# Substitutions in a minibinder against an OsmC-like protein

The binder covered a mostly helical surface of its target, an OsmC-like protein, where methionine, proline and aromatic side chains lay among arginines and lysines. All structures and outcomes described here were computed, and none was measured.

Target sequence: MGINNIMVYSKVVLSNKNYFATAKMKAHSVFIDIPKSEGGGDTGPTPVAYLLTAIGGCVAMTLRMYAERKNWEVGKITVNVAQLEDEDGFYLSEEISFEKEITVKQKERLLFFAGKCPVARMVKGETRTTSKII

Starting minibinder, 72 residues: SESIPEALDRFLAEIAVTEDAGEFRKLTSDGIFLIKQLIRAGDYESAYDTAERFYGRTGNQETLNIVRKLEQ

This is the structural model for those sequences.
Amino acid sequence: MGINNIMVYSKVVLSNKNYFATAKMKAHSVFIDIPKSEGGGDTGPTPVAYLLTAIGGCVAMTLRMYAERKNWEVGKITVNVAQLEDEDGFYLSEEISFEKEITVKQKERLLFFAGKCPVARMVKGETRTTSKII
Amino acid sequence: SESIPEALDRFLAEIAVTEDAGEFRKLTSDGIFLIKQLIRAGDYESAYDTAERFYGRTGNQETLNIVRKLEQ
Repeated sequence: MGINNIMVYSKVVLSNKNYFATAKMKAHSVFIDIPKSEGGGDTGPTPVAYLLTAIGGCVAMTLRMYAERKNWEVGKITVNVAQLEDEDGFYLSEEISFEKEITVKQKERLLFFAGKCPVARMVKGETRTTSKII
Repeated sequence: SESIPEALDRFLAEIAVTEDAGEFRKLTSDGIFLIKQLIRAGDYESAYDTAERFYGRTGNQETLNIVRKLEQ
């Protein structure tokens, strides 16, 4: 960590004999695993599933924040995130729906801001990564 | 696809040339929202720079409040 402040933190510990891992994030904990067909225990979501979940959560919260700023009543926000493949390779698909009726113009504005959240920046490569063994 | 800094630069350019008060207000408000997303991402340097540029171009009090908060 050097001279940089810790802004968000996750400690992941993989068990010594399998692919079961726990992650601690302040007061919260989750399990991580892989499918049995890949040699895991299937006792928690995969790392990819967590990434897709982080994207969906960040998009939903960003859209809630924007709707609140505009005083738009949109109700519950649902974001379905999938990893898909086409002839150009793998891509991520986000399907967004709102509980309440909204106008075409509201949809256009919300869609623009859906890609403008902190996690979207990370996925698009706008954040550096460093590594070291200590 | 357009990054947040690229969108903010485009908003500032459009603000400089628009003669429509409604468009000016919309671009300013949407720009502030994007600056707040930079803050959520922890990119305080970009947020500060852009908030300062928006204040200089628009005189908008919310952008000045962001600048002052980030100076702390």

The binder's helix 2 made most of the starting interface, with F33 against the target's T62, M65, Y66, R69 and F113. Helix 1, helix 4 and the loops added further contacts. Each variant was built on the current lead, initially the starting design. Below, residues belong to the binder unless assigned to the target.

## A7E/F11H/L34Y

A7E/F11H/L34Y was predicted to be strongly deleterious. In helix 1, A7 had grazed the target's F112 and K116, and F11 had rested on that same phenylalanine. L34 in helix 2 had lain against target F113 and K116. The variant could not be placed reliably on the target. Polar groups beside the aromatic rings, or the bulk of tyrosine, may have spoiled the fit, but their effects could not be separated.

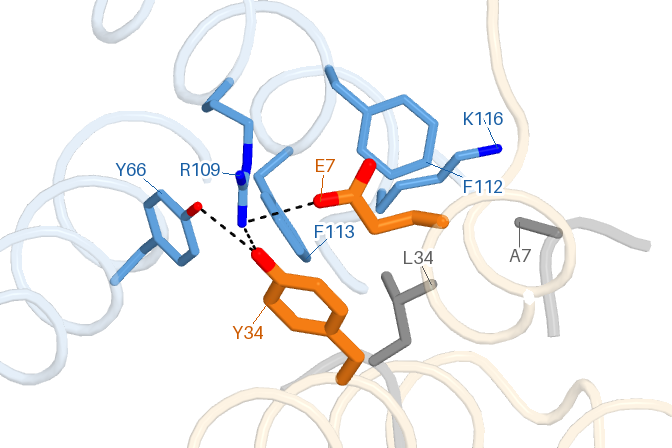
L34Y and A7E near target Y66, R109, F112, F113 and K116, with old side chains gray, new ones orange and target residues blue. In every panel, a dashed line is a polar contact in that particular model; a bond that most other predictions lack is treated as absent in the text.

## S3K/D30N/A41Q

The prediction for S3K/D30N/A41Q was also severely deleterious. D30 in helix 2 had formed a salt bridge with target R109, hydrogen-bonded to target Y66 and touched target F113. Farther along, A41 had sat against target P118, while S3 in the N-terminal loop had only brushed target E126. No dependable binding mode emerged. Asparagine cannot preserve a salt bridge, which made D30N a plausible, though unproven, cause.

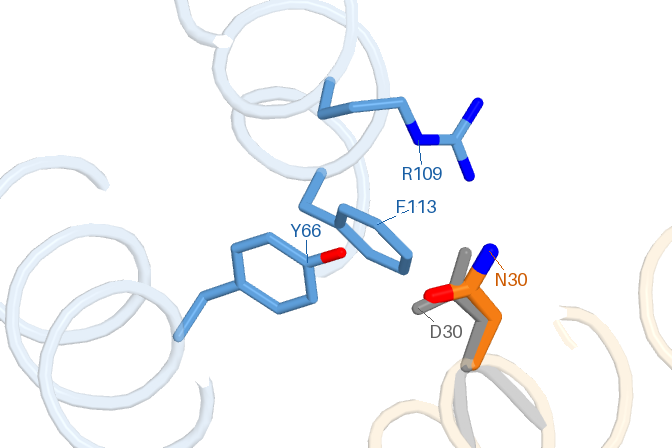
D30N overlaid on the earlier design's pose, with target Y66, R109 and F113.

## I32L/F33I/R40N

Changing helix 2 by I32L/F33I/R40N was predicted to be highly deleterious. Besides the extensive packing of F33, the current lead had I32 against target R69, and R40 hydrogen-bonded to target T62 while lying across target M65 and P118. The variant's position on the target was uncertain. Shorter side chains at 33 and 40 probably could not cover the same surface, though no single substitution could be blamed.

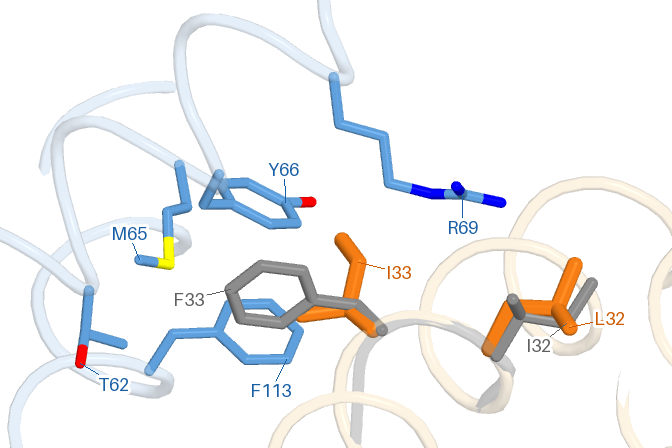
F33I and I32L superimposed on the earlier pose, among target T62, M65, Y66, R69 and F113.

## D30K

On its own, D30K was predicted to be strongly deleterious. It put a positive charge where aspartate had paired with target R109 and hydrogen-bonded to target Y66, and it left no trustworthy model of the complex. Together with the variant containing D30N, this suggested that the site needed a carboxylate.

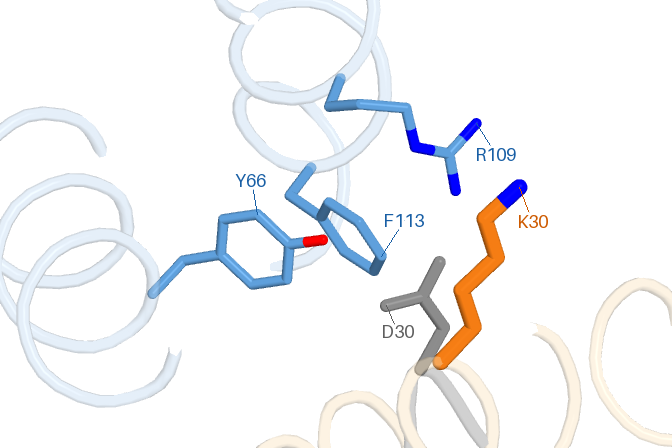
D30K laid onto the earlier pose, beside target Y66, R109 and F113.

## D43H

D43H came out as severely deleterious in the prediction. From the loop after helix 2, D43 had leaned on target R121 and formed a salt bridge with it. The histidine variant had no reliable placement. Histidine is mostly uncharged at neutral pH, so the loss of that ion pair was a likely cause.

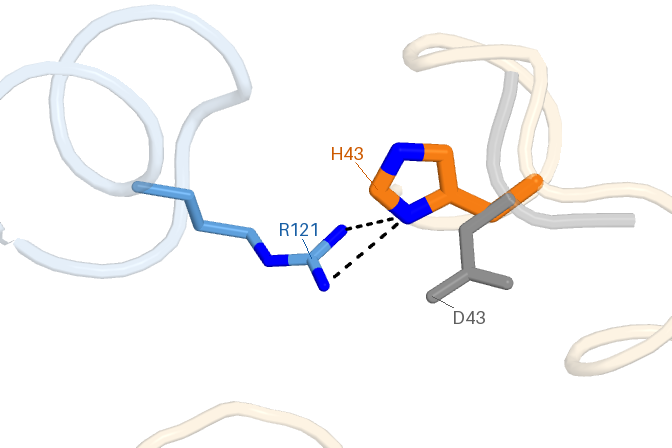
D43H beside target R121.

## R10I

A large deleterious effect was predicted for R10I. R10 in helix 1 had only skimmed target F112, yet its replacement left the binding mode unresolved. The contacts did not explain this result.

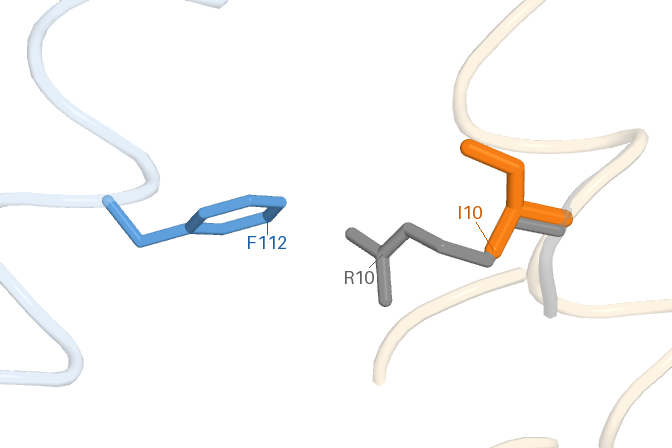
R10I overlaid on the earlier pose, near target F112.

## K26E

K26E was predicted to be beneficial and became the current lead. K26 in helix 2 had pressed against target R109, bringing two positive charges together, whereas glutamate formed a salt bridge with it. Turning repulsion into attraction probably accounted for the gain. Elsewhere, Q37 took over from R40 in hydrogen-bonding to target T62 and also bonded to the backbone of target K116.

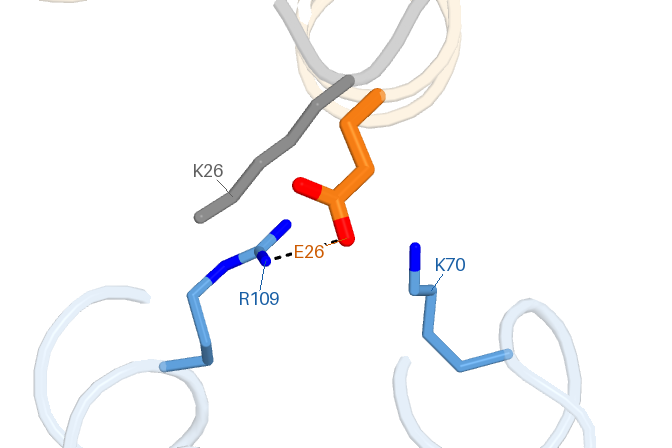
K26E with target K70 and R109.

## R10Q/L34I/R40K

R10Q/L34I/R40K was predicted to be highly deleterious. In the current lead, R10 grazed target F112, L34 met target F113 and K116, and R40 lay on target M65. The variant gave no convincing complex. Isoleucine branches closer to the backbone than leucine, and lysine lacks arginine's flat guanidinium group, so either could have disturbed packing. Losing R10, already costly in R10I, may have mattered too.

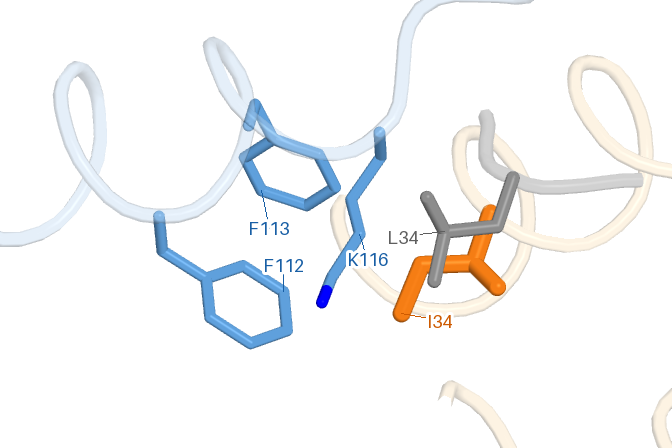
L34I near target F112, F113 and K116.

## F33L

The single substitution F33L was predicted to be deleterious. Leucine kept the contacts with target M65, Y66, R69 and F113 but no longer reached target T62. K36 gained packing against target M65, and R40 regained its hydrogen bond to target T62. Meanwhile Q37 lost its bond to the target K116 backbone, and D43 its salt bridge to target R121. The broader aromatic ring appeared to fill this site better.

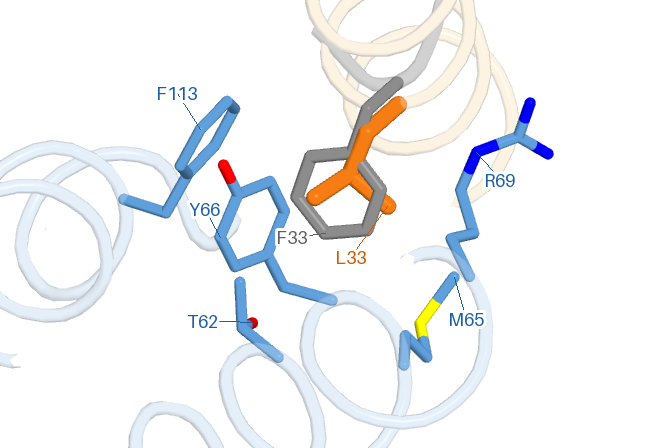
F33L among target T62, M65, Y66, R69 and F113.

## A7V

A7V was predicted to be neutral and was not kept. Where alanine had scarcely reached target F112 and K116, valine packed against that phenylalanine, but F11 lost its own contact with the ring. One hydrophobic contact seemed simply to replace another.

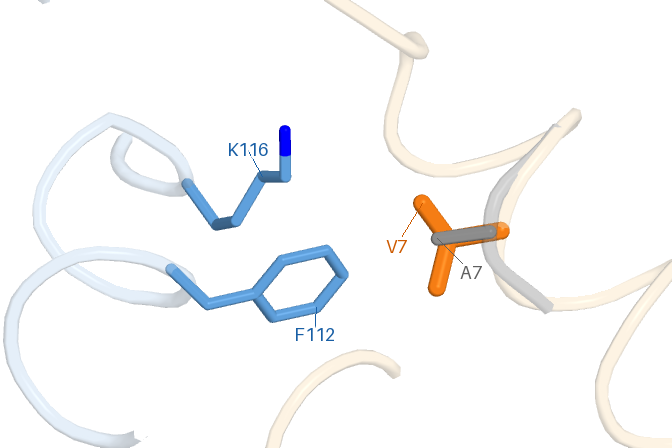
A7V beside target F112 and K116.

## P5E

The predicted effect of P5E was beneficial, and it joined K26E in the current lead. Near the start of helix 1, proline had made only glancing contact with target R121. Glutamate formed a salt bridge there, giving the arginine a second acidic partner alongside D43. This apparently outweighed the nearby negative charge of target E126 and the loss of I4's packing against target R121. R40 again hydrogen-bonded to target T62, while Q37 gave up its bonds to target T62 and K116.

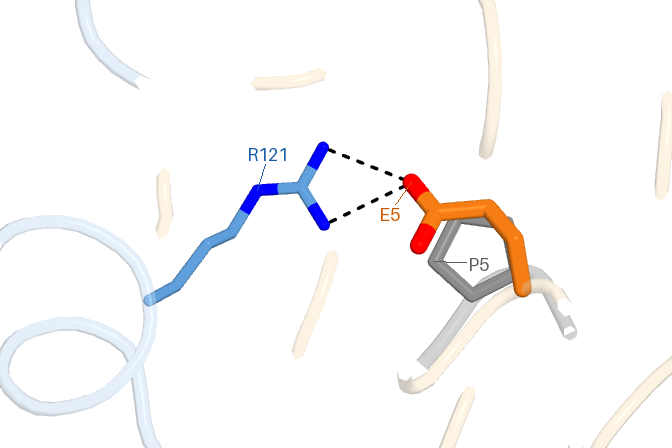
P5E next to target R121.

## Y44F

Y44F was neutral in the prediction, so tyrosine stayed. By this stage Y44, in helix 3, had no persistent contact with the target, and phenylalanine merely brushed target M7. The hydrogen bond to target T62 passed from R40 back to Q37, which also regained the target K116 backbone. The tyrosine hydroxyl appeared to contribute little.

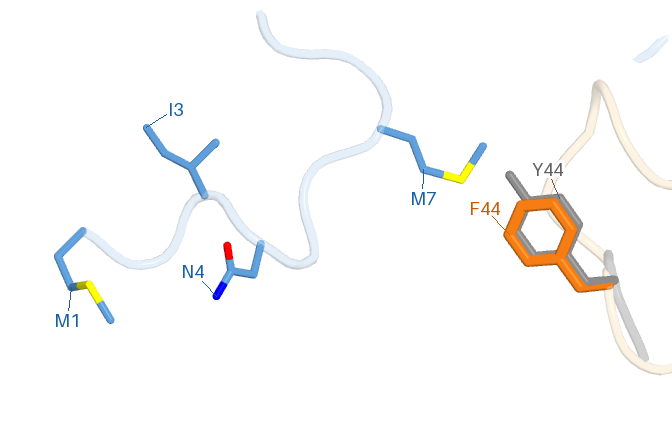
Y44F with target M1, I3, N4 and M7.

## L38R/A41Q/Q72F

Together, L38R/A41Q/Q72F were predicted to be strongly deleterious. L38 in helix 2 had hardly touched target R121, and arginine brought a like charge close to it. Q41 kept the packing against target P118 and added a hydrogen bond to target R121, which I4 also contacted again, but the D43 salt bridge disappeared. The C-terminal residue 72 made no lasting contact in either form. Upsetting the charge pairing around target R121 was a reasonable explanation, though it could not be pinned on one substitution.

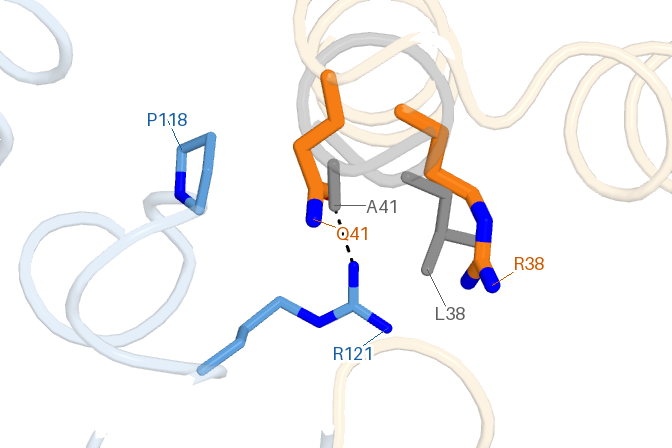
A41Q and L38R near target P118 and R121.

## A21P/S29D/K36L

A21P/S29D/K36L was predicted to be beneficial, and all three helix 2 substitutions entered the current lead. S29 had hydrogen-bonded to target R69, whereas aspartate packed against it and formed salt bridges with both target R69 and K70. K36 had held a positive charge near that same arginine, and the uncharged leucine only grazed it. Position 21 had no stable target contact before or after. Better charge complementarity probably lay behind the gain, although the individual shares remained unknown.

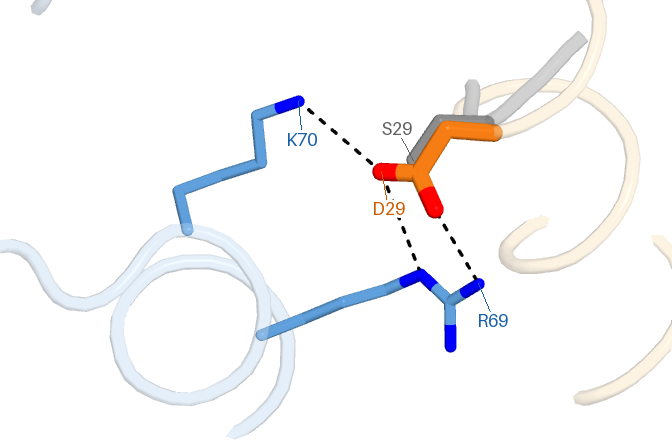
S29D with target R69 and K70.

## E26D/L38N/E62A

For E26D/L38N/E62A, the prediction was severely deleterious. The shorter D26 lost the salt bridge to target R109 and only skimmed that residue and target K70. In helix 4, alanine removed the E62 salt bridge to target R69. N38 hydrogen-bonded to target R121 and I4 packed against it, but D43 lost its ion pair there. The new contacts presumably could not compensate for weaker charge pairing across the interface.

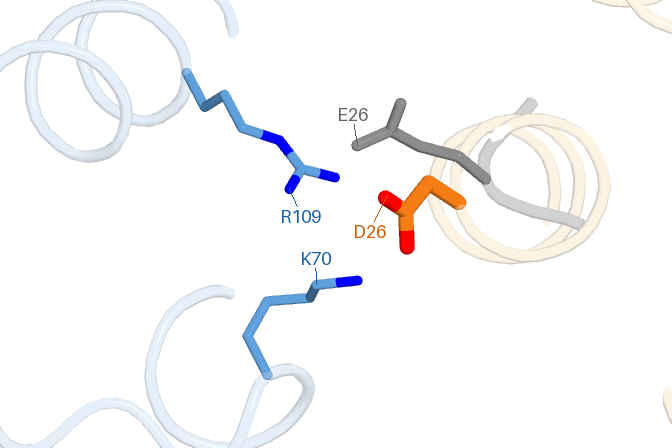
E26D beside target K70 and R109.

## A7V

Made on the updated lead, A7V was again predicted to be neutral and was not carried forward. As before, valine turned a marginal contact with target F112 into proper packing while F11 lost its hold on the ring, suggesting another even exchange.

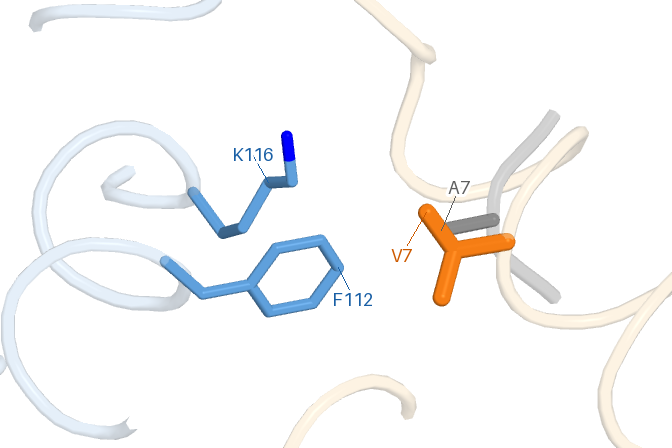
A7V near target F112 and K116.

## Y44F

In this background, Y44F likewise had a neutral predicted effect, leaving the current lead unchanged. Neither ring contacted the target consistently, which fitted a position outside the working interface.

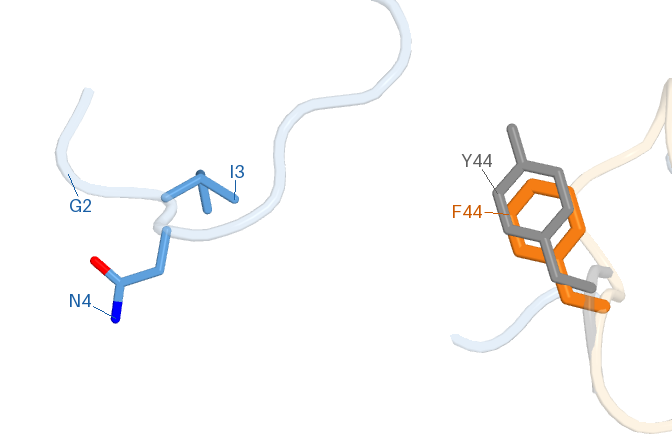
Y44F with target G2, I3 and N4.

## E5M/R10S/R40S

E5M/R10S/R40S was predicted to be highly deleterious. Methionine gave up the E5 salt bridge to target R121, and S10 lost the faint contact with target F112. R40 had hydrogen-bonded to target T62 and covered target M65 and P118, but serine scarcely reached the proline. I4 also shifted from target K116 to R121, and E26 stopped packing against target R109. Any of these losses could have contributed.

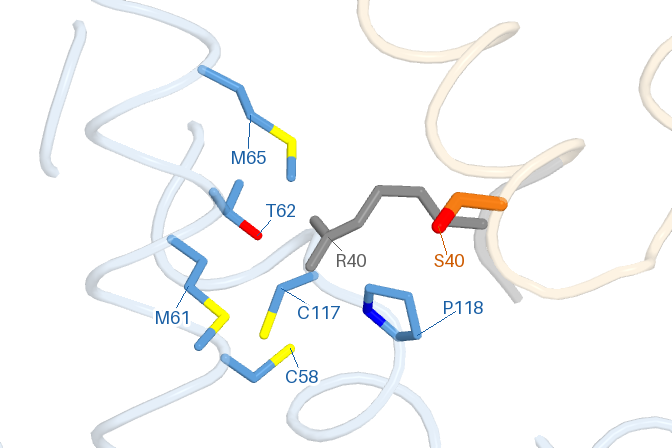
R40S with target C58, M61, T62, M65, C117 and P118.

## The final design and what the target favored

The best design carried P5E/A21P/K26E/S29D/K36L. It was predicted to be far better than the start, and its interface was modelled with confidence.

Final sequence: SESIEEALDRFLAEIAVTEDPGEFRELTDDGIFLILQLIRAGDYESAYDTAERFYGRTGNQETLNIVRKLEQ

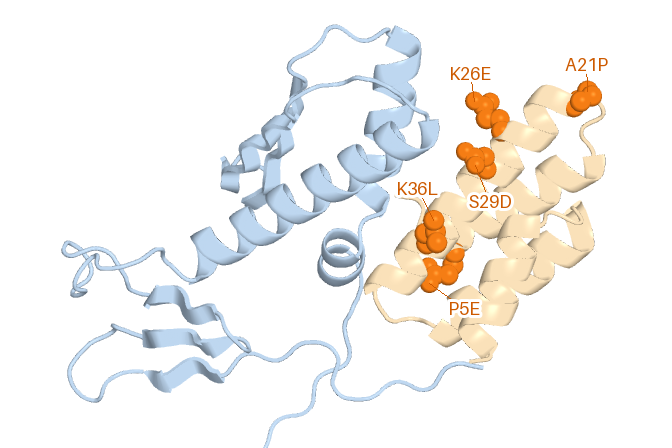
The final complex, with the target pale blue, the binder pale orange and side chains that differ from the start as orange spheres.

The predictions favored a hydrophobic center on helix 2. Phenylalanine at 33 spanned target T62, M65, Y66, R69 and F113 and was preferred to leucine. Around it, I32, L34 and A41 supplied nonpolar packing, and the long R40 side chain reached target T62, M65 and P118. From helix 1, I4 and F11 covered target K116 and F112. These supporting positions were never changed alone, so their exact requirements were less certain.

Around that center, the predictions favored acidic side chains facing the target's basic ones: E26 and D30 at target R109, D29 and E62 at target R69, D29 also at target K70, and E5 and D43 at target R121. Single substitutions supported this at 5, 26, 30 and 43, while the evidence at 29 and 62 came from combined variants.

The predictions argued against neutralizing those acids, shortening the side chains at 26, 33 or 40, or putting positive charge near the target's arginines at 26, 30 and probably 36 and 38. They also favored keeping R10, for reasons its contacts did not reveal. Valine at 7 and phenylalanine at 44 were tolerated but brought no predicted gain.